Designing a minibinder against ribosomal protein S16

The starting design is a 67-residue minibinder that lays a helix and a short strand against eukaryotic 40S ribosomal protein S16. Every structure and outcome here is computed, and none comes from an experiment.

Target: MSQGQELEQVQCFGRKKTAVAVTYCKRGRGLIKINGCPIELVEPEILRFKAFEPILLLGKSRFAGVDMRIRVKGGGHTSQIYAIRQSIAKALVAFYQKYVDEQSKKEIKDILVRYDRTLLVADPRRCEPKKFGGRGARARFQKSYR

Starting binder: GAEDRAQMRAELELARDIPDDMPVIFTPDDDDDLDGELVEVTNAGYLEYRARRLGAPDLLEAYRRSR

Backbone model:
């Protein structure tokens, strides 16, 4: 049953270790809240700029047309901040792909990836995770893949 | 692993306030170089995918019973 599918909205998850954040993004006026608090007041203060990275990189103008509600659970403070920043980045990319256009989405994606791929991709452990295709599972799929 | 199960529990806690039919957009297999197409599913479908990927179908089943 349809109940207002005209809402321009997306929901995306960000993750770091055991921390998970979900960002609900809709057409709006630039409001961003984390667990009910404005993002400008996120704690710990030392890591506040880390949560802001997607906004700082892309500019407030790209966020001015959306509202974002973020909820985060699990992990510690640092992991939560990383999960939050990833969910924000993913949500904006998804919103632009679905409701704006592909070219604008590519521009945003390129900016984010150039700065730090972990804004959009799961963070490979600092040790050197050889997770790029062709590892165990990929090798088996190559044998049976067409 | 313990980390995967803890992550699944956190995802389920966050999902408690999300309608089952709410659209969720994600890239299947977050390790793909972001070249993959974004996929839209329902929240219920997303949780099913996550539980399978994290090896925690029991946690999803318990969550569904507690609702």
């Amino acid at each position: 049953m349809s109940q207002g599918q005209e809402l321009e909205q997306v929901q995306c998850f960000g993750r770091k270790k055991t921390a998970v954040a979900v960002t609900y993004c809709k057409r709006g006026r630039g409001l961003i809240k984390i667990n009910g608090c404005p993002i400008e007041l996120v704690e710990p203060e030392i890591l506040r700029f880390k949560a802001f990275e997607p906004i700082l990189l892309l500019g407030k103008s790209r966020f001015a047309g959306v509202d974002m509600r973020i909820r985060v659970k699990g992990g510690g403070h640092t992991s939560q901040i990383y999960a939050i920043r990833q969910s924000i980045a993913k949500a904006l990319v998804a919103f632009y792909q679905k409701y704006v256009d592909e070219q604008s989405k590519k521009e945003i994606k390129d900016i984010l990836v150039r700065y730090d791929r972990t804004l959009l991709v799961a963070d490979p452990r600092r040790c050197e995770p050889k997770k790029f295709g062709g590892r165990g599972a990929r090798a088996r799929f190559q044998k049976s893949y067409r | 692993g313990a980390e995967d199960r803890a992550q699944m529990r956190a995802e389920l806690e966050l999902a408690r306030d999300i309608p089952d039919d709410m659209p969720v957009i994600f890239t299947p297999d977050d390790d793909d170089d972001l070249d993959g197409e974004l996929v839209e599913v329902t929240n219920a479908g997303y949780l099913e995918y996550r539980a399978r990927r994290l090896g925690a179908p029991d946690l999803l089943e318990a969550y569904r019973r507690s609702r």

The binder's first helix lies across the target's sheet, with L14 nestled among target V20, A21, V22 and R71 to K73. Binder I25 pairs backbone to backbone with target Q11. Binder D17, D33 and E40 form salt bridges with target R71, R117 and K98, respectively, while binder R50 rests against the like-charged target R15. Each round makes replacements in the template, the best design so far, and is judged against it.

1. Is L34V worth synthesizing for tighter binding? Likely so, by the prediction, and it becomes the template. The loop leucine lay against target K109 and L120. With valine the pose shifts, and the residue meets target V113, R117 and V121 while its backbone hydrogen bonds to K109. The shorter side chain may let the loop settle closer.

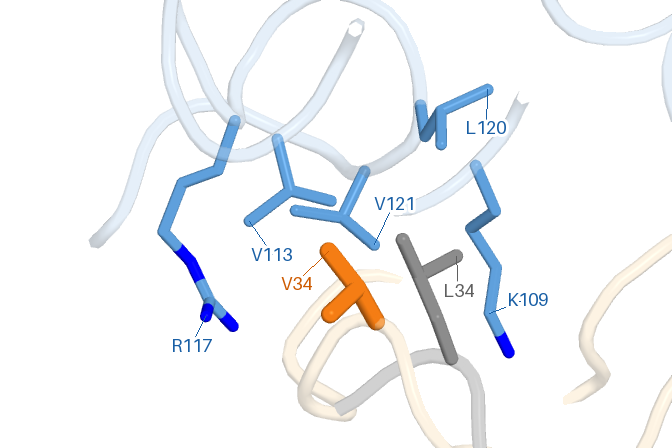
L34V with target K109, V113, R117, L120 and V121; in the close-ups, old side chains are gray, new ones orange and target residues blue. Here and below, any dashes link polar atoms that lie close in one sampled model; a bond that most other predictions lack is treated as absent in the text.

2. Does I25D/D33N impair binding? No, predicted binding improves, and both replacements are carried forward. On the binder's first strand, aspartate keeps the backbone pairing with target Q11, adds a hydrogen bond to that backbone and trades contact with target A94 for a salt bridge to K98. Loop position 33 only grazes the target before and after. The salt bridge is a plausible contributor, but the two replacements are not separated.

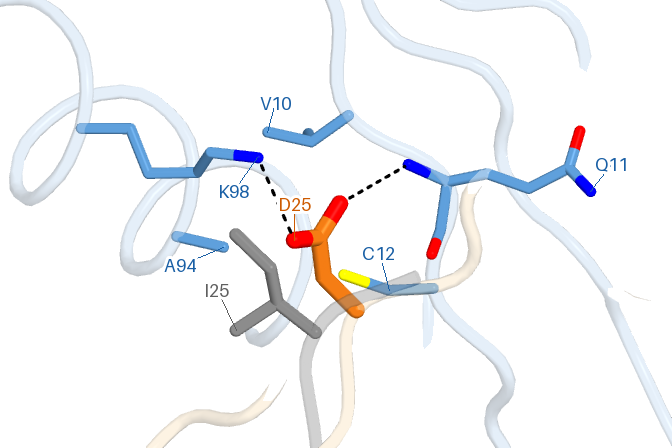
I25D with target V10, Q11, C12, A94 and K98.

3. Is D35L harmful or helpful? Harmful, the prediction suggests. The loop aspartate gives up its salt bridge with target K109 for a leucine contact with target L120, and neighboring binder V34 loses target V113. In this template, the new nonpolar contact apparently cannot repay those losses.

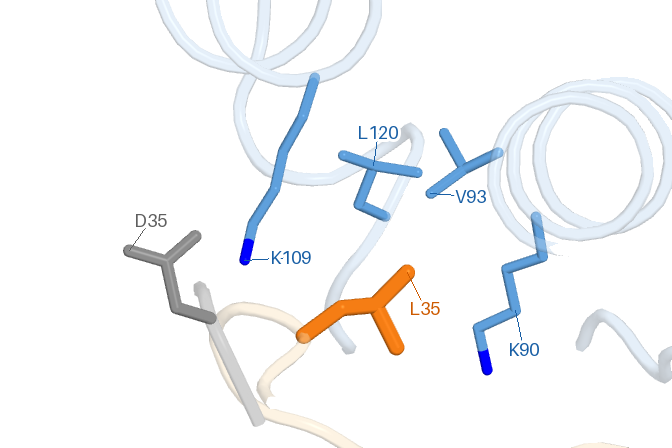
D35L with target K90, V93, K109 and L120.

4. What should we expect from A10S/R50V? Predicted binding is likely impaired. In the first helix, serine hydrogen bonds to the backbone of target T18 but loses alanine's contact with target K73. In the second, valine hardly reaches target R15, and binder Q7 also stops resting against it. Removing a like-charge pairing sounds attractive, but the lost packing may matter more.

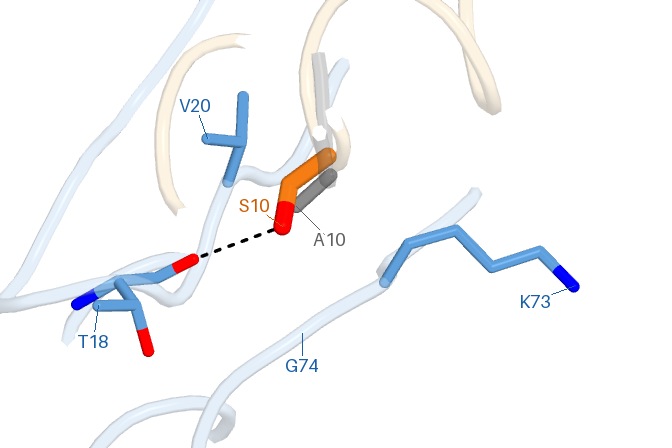
A10S with target T18, V20, K73 and G74.

5. Which way does affinity move with E11G/E40I/R50I? Sharply downward in the prediction, with no reliable placement of the binder. Previously, these residues touched target V20, formed a salt bridge with target K98 and lay against target R15, respectively. Glycine can loosen a helix and isoleucine cannot form a salt bridge, but no single replacement can be blamed.

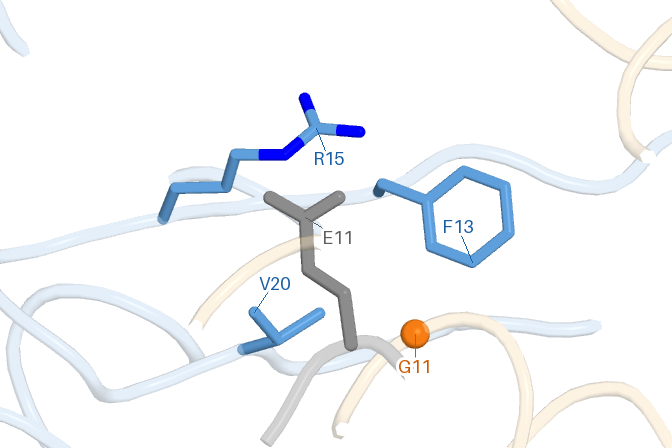
E11G with target F13, R15 and V20.

6. Would R50M alone be worth making? No, it is predicted to bind far worse. Methionine still lies against target R15, but the pose shifts. Binder E3 and Q7 lose their hold on target K17, and Q7 leaves R15, although binder T27 gains hydrogen bonds to target R15 and K90. In this template, the arginine may help keep the first helix seated despite its charge.

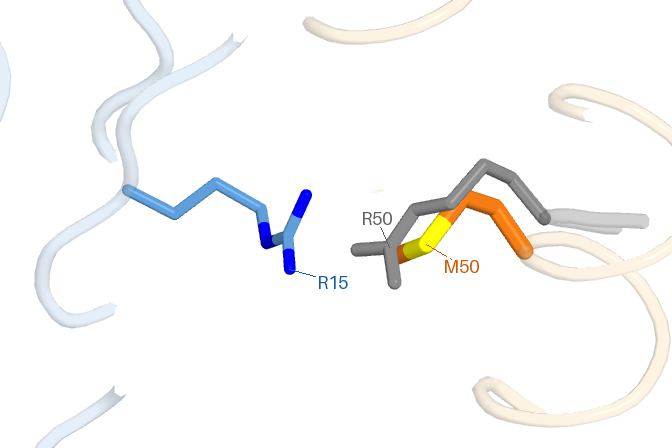
R50M with target R15.

7. Does E3L/P23I/R50F impair binding? Yes, severely, according to the prediction, and no dependable pose emerges. Binder E3 had rested on target K17 and T18, P23 had brushed target Q11, and R50 had met target R15. Losing the arginine is a suspect after round 6, though the other replacements could also contribute.

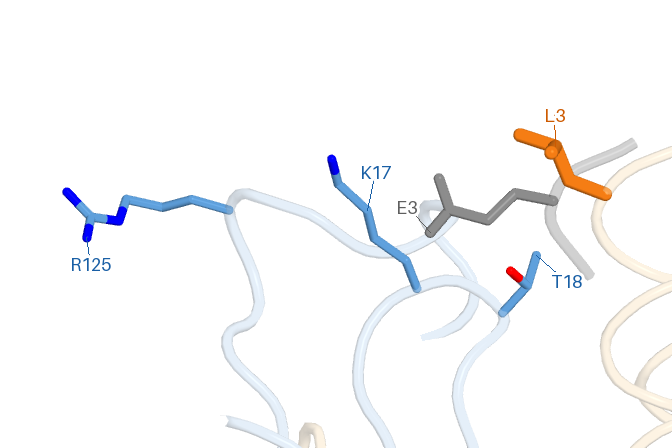
E3L with target K17, T18 and R125.

8. Is E13F/R50A helpful or harmful? Very harmful, as modelled. Phenylalanine in the first helix leans on target K73, which glutamate scarcely reached, while alanine at position 50 lets go of the target. The pose shifts, binder E3 and Q7 lose packing on target K17 and R15, and binder L14 loses its backbone hydrogen bond to target R71. Again, the first helix appears to be disturbed.

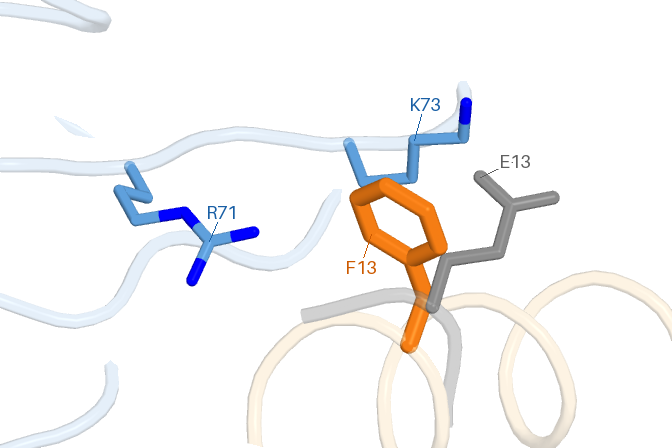
E13F with target R71 and K73.

9. How should A10L/L14I/D25Y compare with the template? Binding is expected to weaken. Isoleucine retains the contacts of binder L14. Tyrosine extends the backbone pairing to target F13 but gives up the salt bridge with target K98. Leucine at position 10 leaves target V20 for K73 and G74, and as the pose shifts, binder E3, A6 and Q7 lose contacts. Extra bulk at position 10 may be displacing the helix.

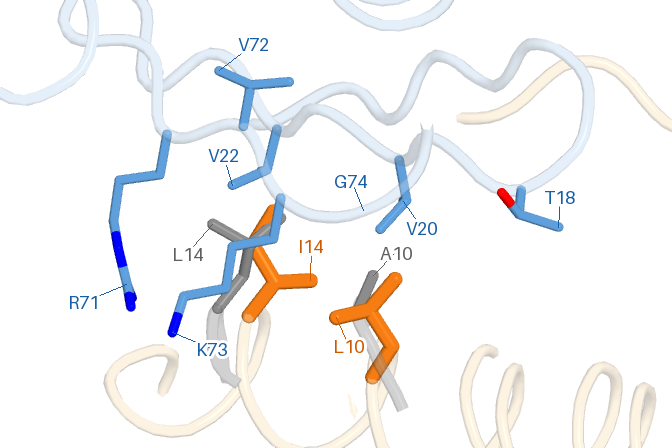
L14I and A10L with target T18, V20, V22 and R71 to G74.

10. Where does affinity go with P57E? Nowhere; the prediction stays about level, and the template stands. This position in the third helix makes no lasting contact with the target as either residue, so the added charge presumably finds no partner.

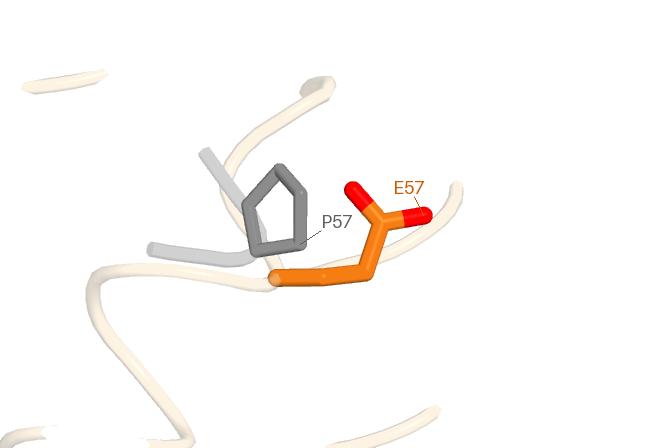
P57E, with no target residue near enough to be drawn.

11. Is P23S worth synthesizing? No, it is predicted to bind more weakly. Proline only brushes target Q11, and serine only brushes Q11 and K98. Yet the pose shifts: binder E11 and I18 gain target F13, while binder L14 loses its hydrogen bond to target R71 and binder D25 loses target V10. Proline's rigid ring may help position the strand.

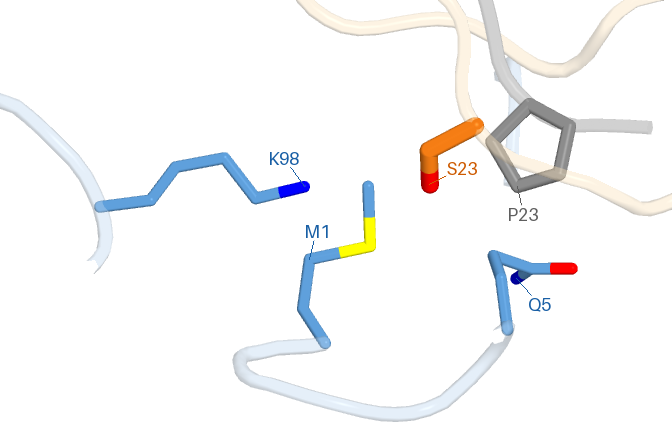
P23S with target M1, Q5 and K98.

12. Does E11I impair binding? No, predicted binding improves, and this becomes the template. Both side chains sit in the first helix against target V20, and isoleucine is plausibly the better partner for that nonpolar surface. Binder Q7 gains a hydrogen bond to target R15 as binder Y46 loses one, and binder D25 gives up its extra hydrogen bond to the backbone of target Q11.

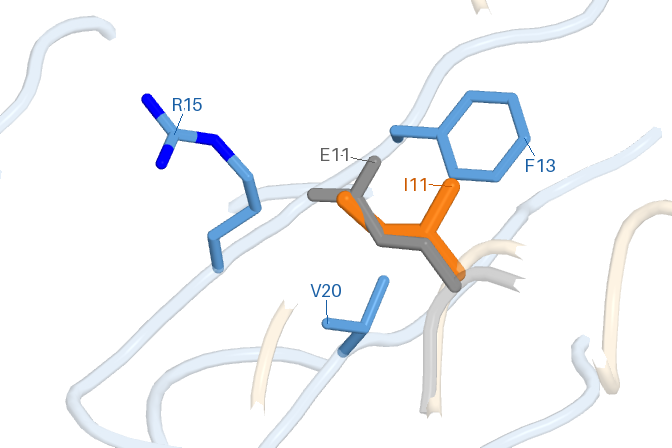
E11I with target F13, R15 and V20.

13. Is D25Y/Y49I harmful or helpful? Neither, by the prediction, so the template is kept. Tyrosine preserves the pairing with target Q11 and the contacts with target V10 and A94, and lies against K98 in place of the salt bridge. Position 49, in the second helix, stays clear of the target. Packing may stand in for charge at position 25, so tyrosine need not explain the loss in round 9.

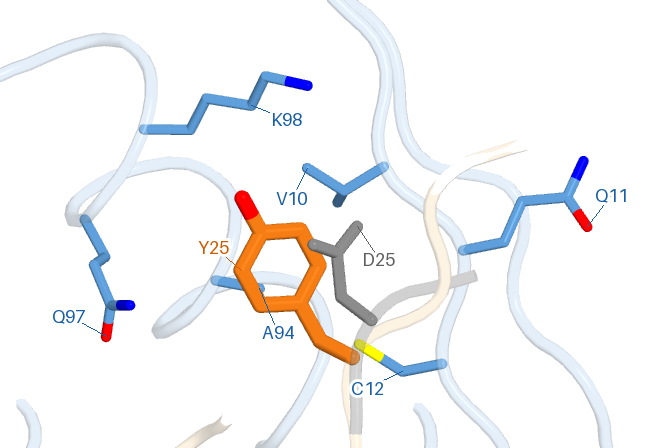
D25Y with target V10, Q11, C12, A94, Q97 and K98.

14. What is the expected outcome of E40D? Weaker binding is predicted. Both acids, on the second strand, form a salt bridge with target K98, so the contacts do not explain the difference. Glutamate's longer reach may allow better geometry.

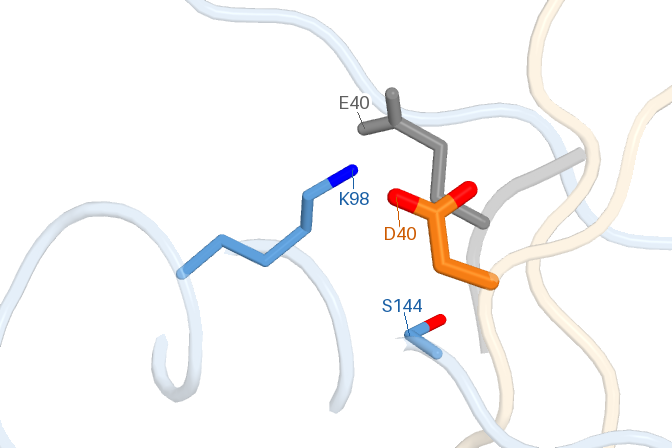
E40D with target K98 and S144.

15. Which way does M22Q/G45E/R50M move affinity? It stays about put in the prediction, and nothing is carried forward. Glutamine turns a glancing loop contact into a hydrogen bond with target Q11, position 45 stays off the target, and methionine lies against target R15. Binder T27 gains hydrogen bonds to target K90 and L120, while binder V34 and L38 lose contacts. R50M, so costly alone, is tolerated here, perhaps offset by its companions or by the newer template.

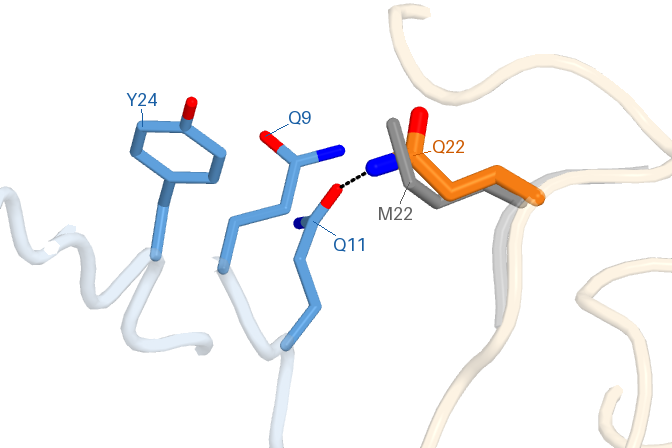
M22Q with target Q9, Q11 and Y24, the old binder laid onto the new pose.

16. Is D31N worth making for tighter binding? Probably not; predicted binding looks unchanged, and the template stays. The loop aspartate only skims target R117, and asparagine makes no persistent contact, so there seems to be little at stake.

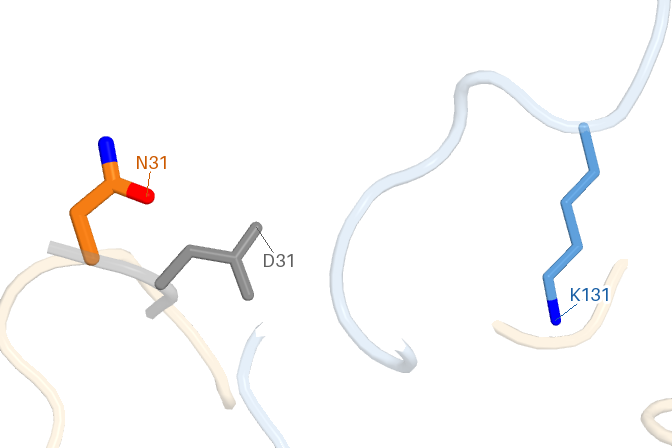
D31N with target K131.

17. Does P23I/D25E impair binding? Yes, the predicted loss is large. Isoleucine, like proline, hardly meets the target. Glutamate keeps the backbone pairing with target Q11 and reaches C12, but loses V10 and the K98 salt bridge. The pose shifts, and binder V34 leaves target V113 and V121. Round 11 makes the missing proline a suspect, though the longer acid may also fit poorly.

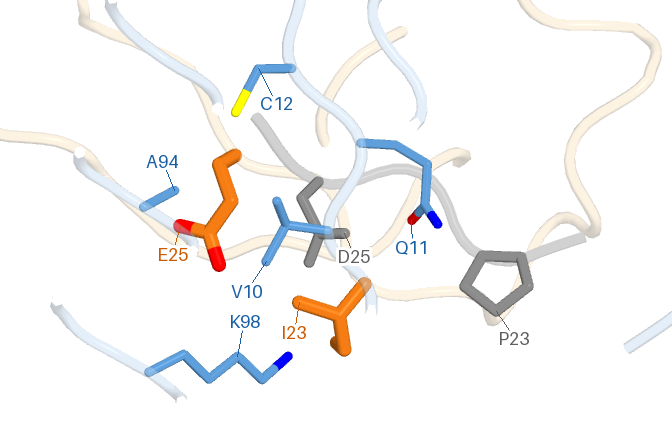
D25E and P23I with target V10, Q11, C12, A94 and K98.

18. Is M22Q/D35L/N43M harmful or helpful? Helpful, as computed, and all three enter the template. Glutamine again hydrogen bonds to target Q11. Methionine in the second helix reaches target F13, which asparagine did not, and binder L14 joins it there. Binder T27 gains target K90, while binder V34 loses target V113 and V121. Position 35 now hydrogen bonds to target K109 through its backbone. Unlike in round 3, the aspartate it replaces was only grazing K109, which may make leucine affordable. The credit belongs to the combination.

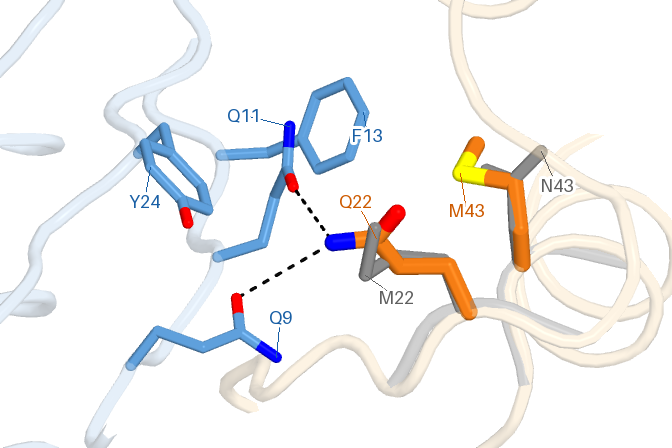
M22Q and N43M with target Q9, Q11, F13 and Y24, the old binder laid onto the new pose.

19. What should we expect of A10Y/T42V? Far weaker predicted binding, with no trustworthy pose. Alanine sat against target V20 and K73, whereas T42, on the second strand, had no regular target contact. Tyrosine may be too large for the space under the helix, although an effect of valine on the fold cannot be excluded.

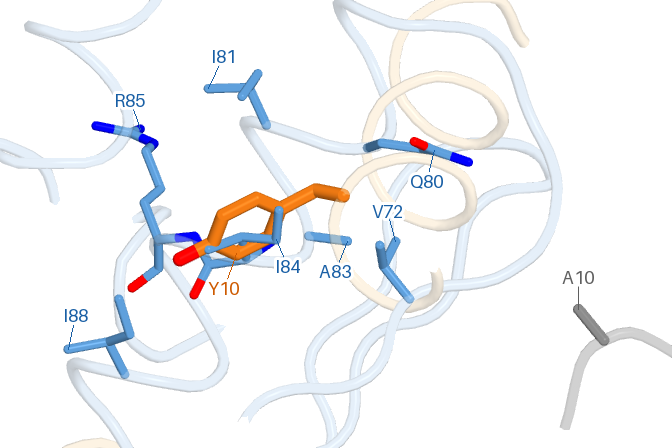
A10Y with target V72, Q80, I81, I84 and R85, the variant laid onto the earlier design's pose.

The best design overall comes from round 18 and carries E11I/M22Q/I25D/D33N/L34V/D35L/N43M. It is predicted to bind far better than the start, with a confidently modelled interface.

Final binder: GAEDRAQMRAILELARDIPDDQPVDFTPDDDDNVLGELVEVTMAGYLEYRARRLGAPDLLEAYRRSR

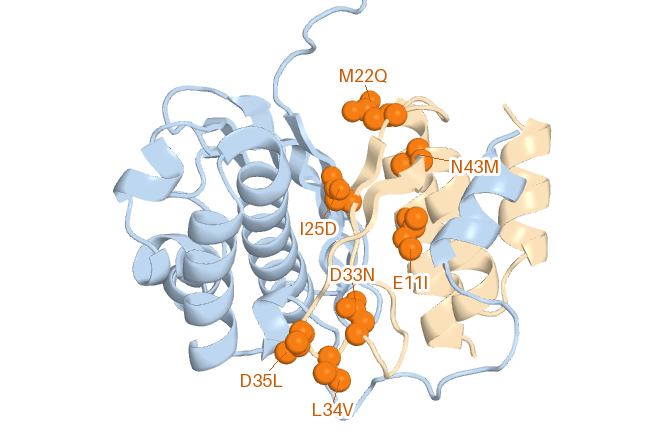
The whole final complex, with the target pale blue, the binder pale orange and side chains that differ from the start as orange spheres.

What does this target want from a binder? The predictions favor nonpolar cover for its sheet: binder L14 over target V20 to V22, I11 on target V20, and V24, M43 and Y46 around target F13. They favor small alanine at binder position 10, since every variant with serine, leucine or tyrosine there falls behind, though always alongside other replacements.

At the sheet's edge, the predictions favor backbone pairing between binder position 25 and target Q11. Aspartate suits that position and tyrosine is tolerated, with proline kept at 23 and glutamine at 22 offering a further hydrogen bond. Around this core, binder D17, D29 and E40 pair with target R71, R15 and K98, respectively, binder Q7 and T27 hydrogen bond to target R15 and K90, and the loop at 34 and 35 meets target K109 through its backbone.

The predictions argue against shortening binder E40, replacing P23 or removing an acid that holds a salt bridge without offering something in return. They also favor keeping binder R50: its charge looks mismatched beside target R15, yet no variant that replaces it improves on its template.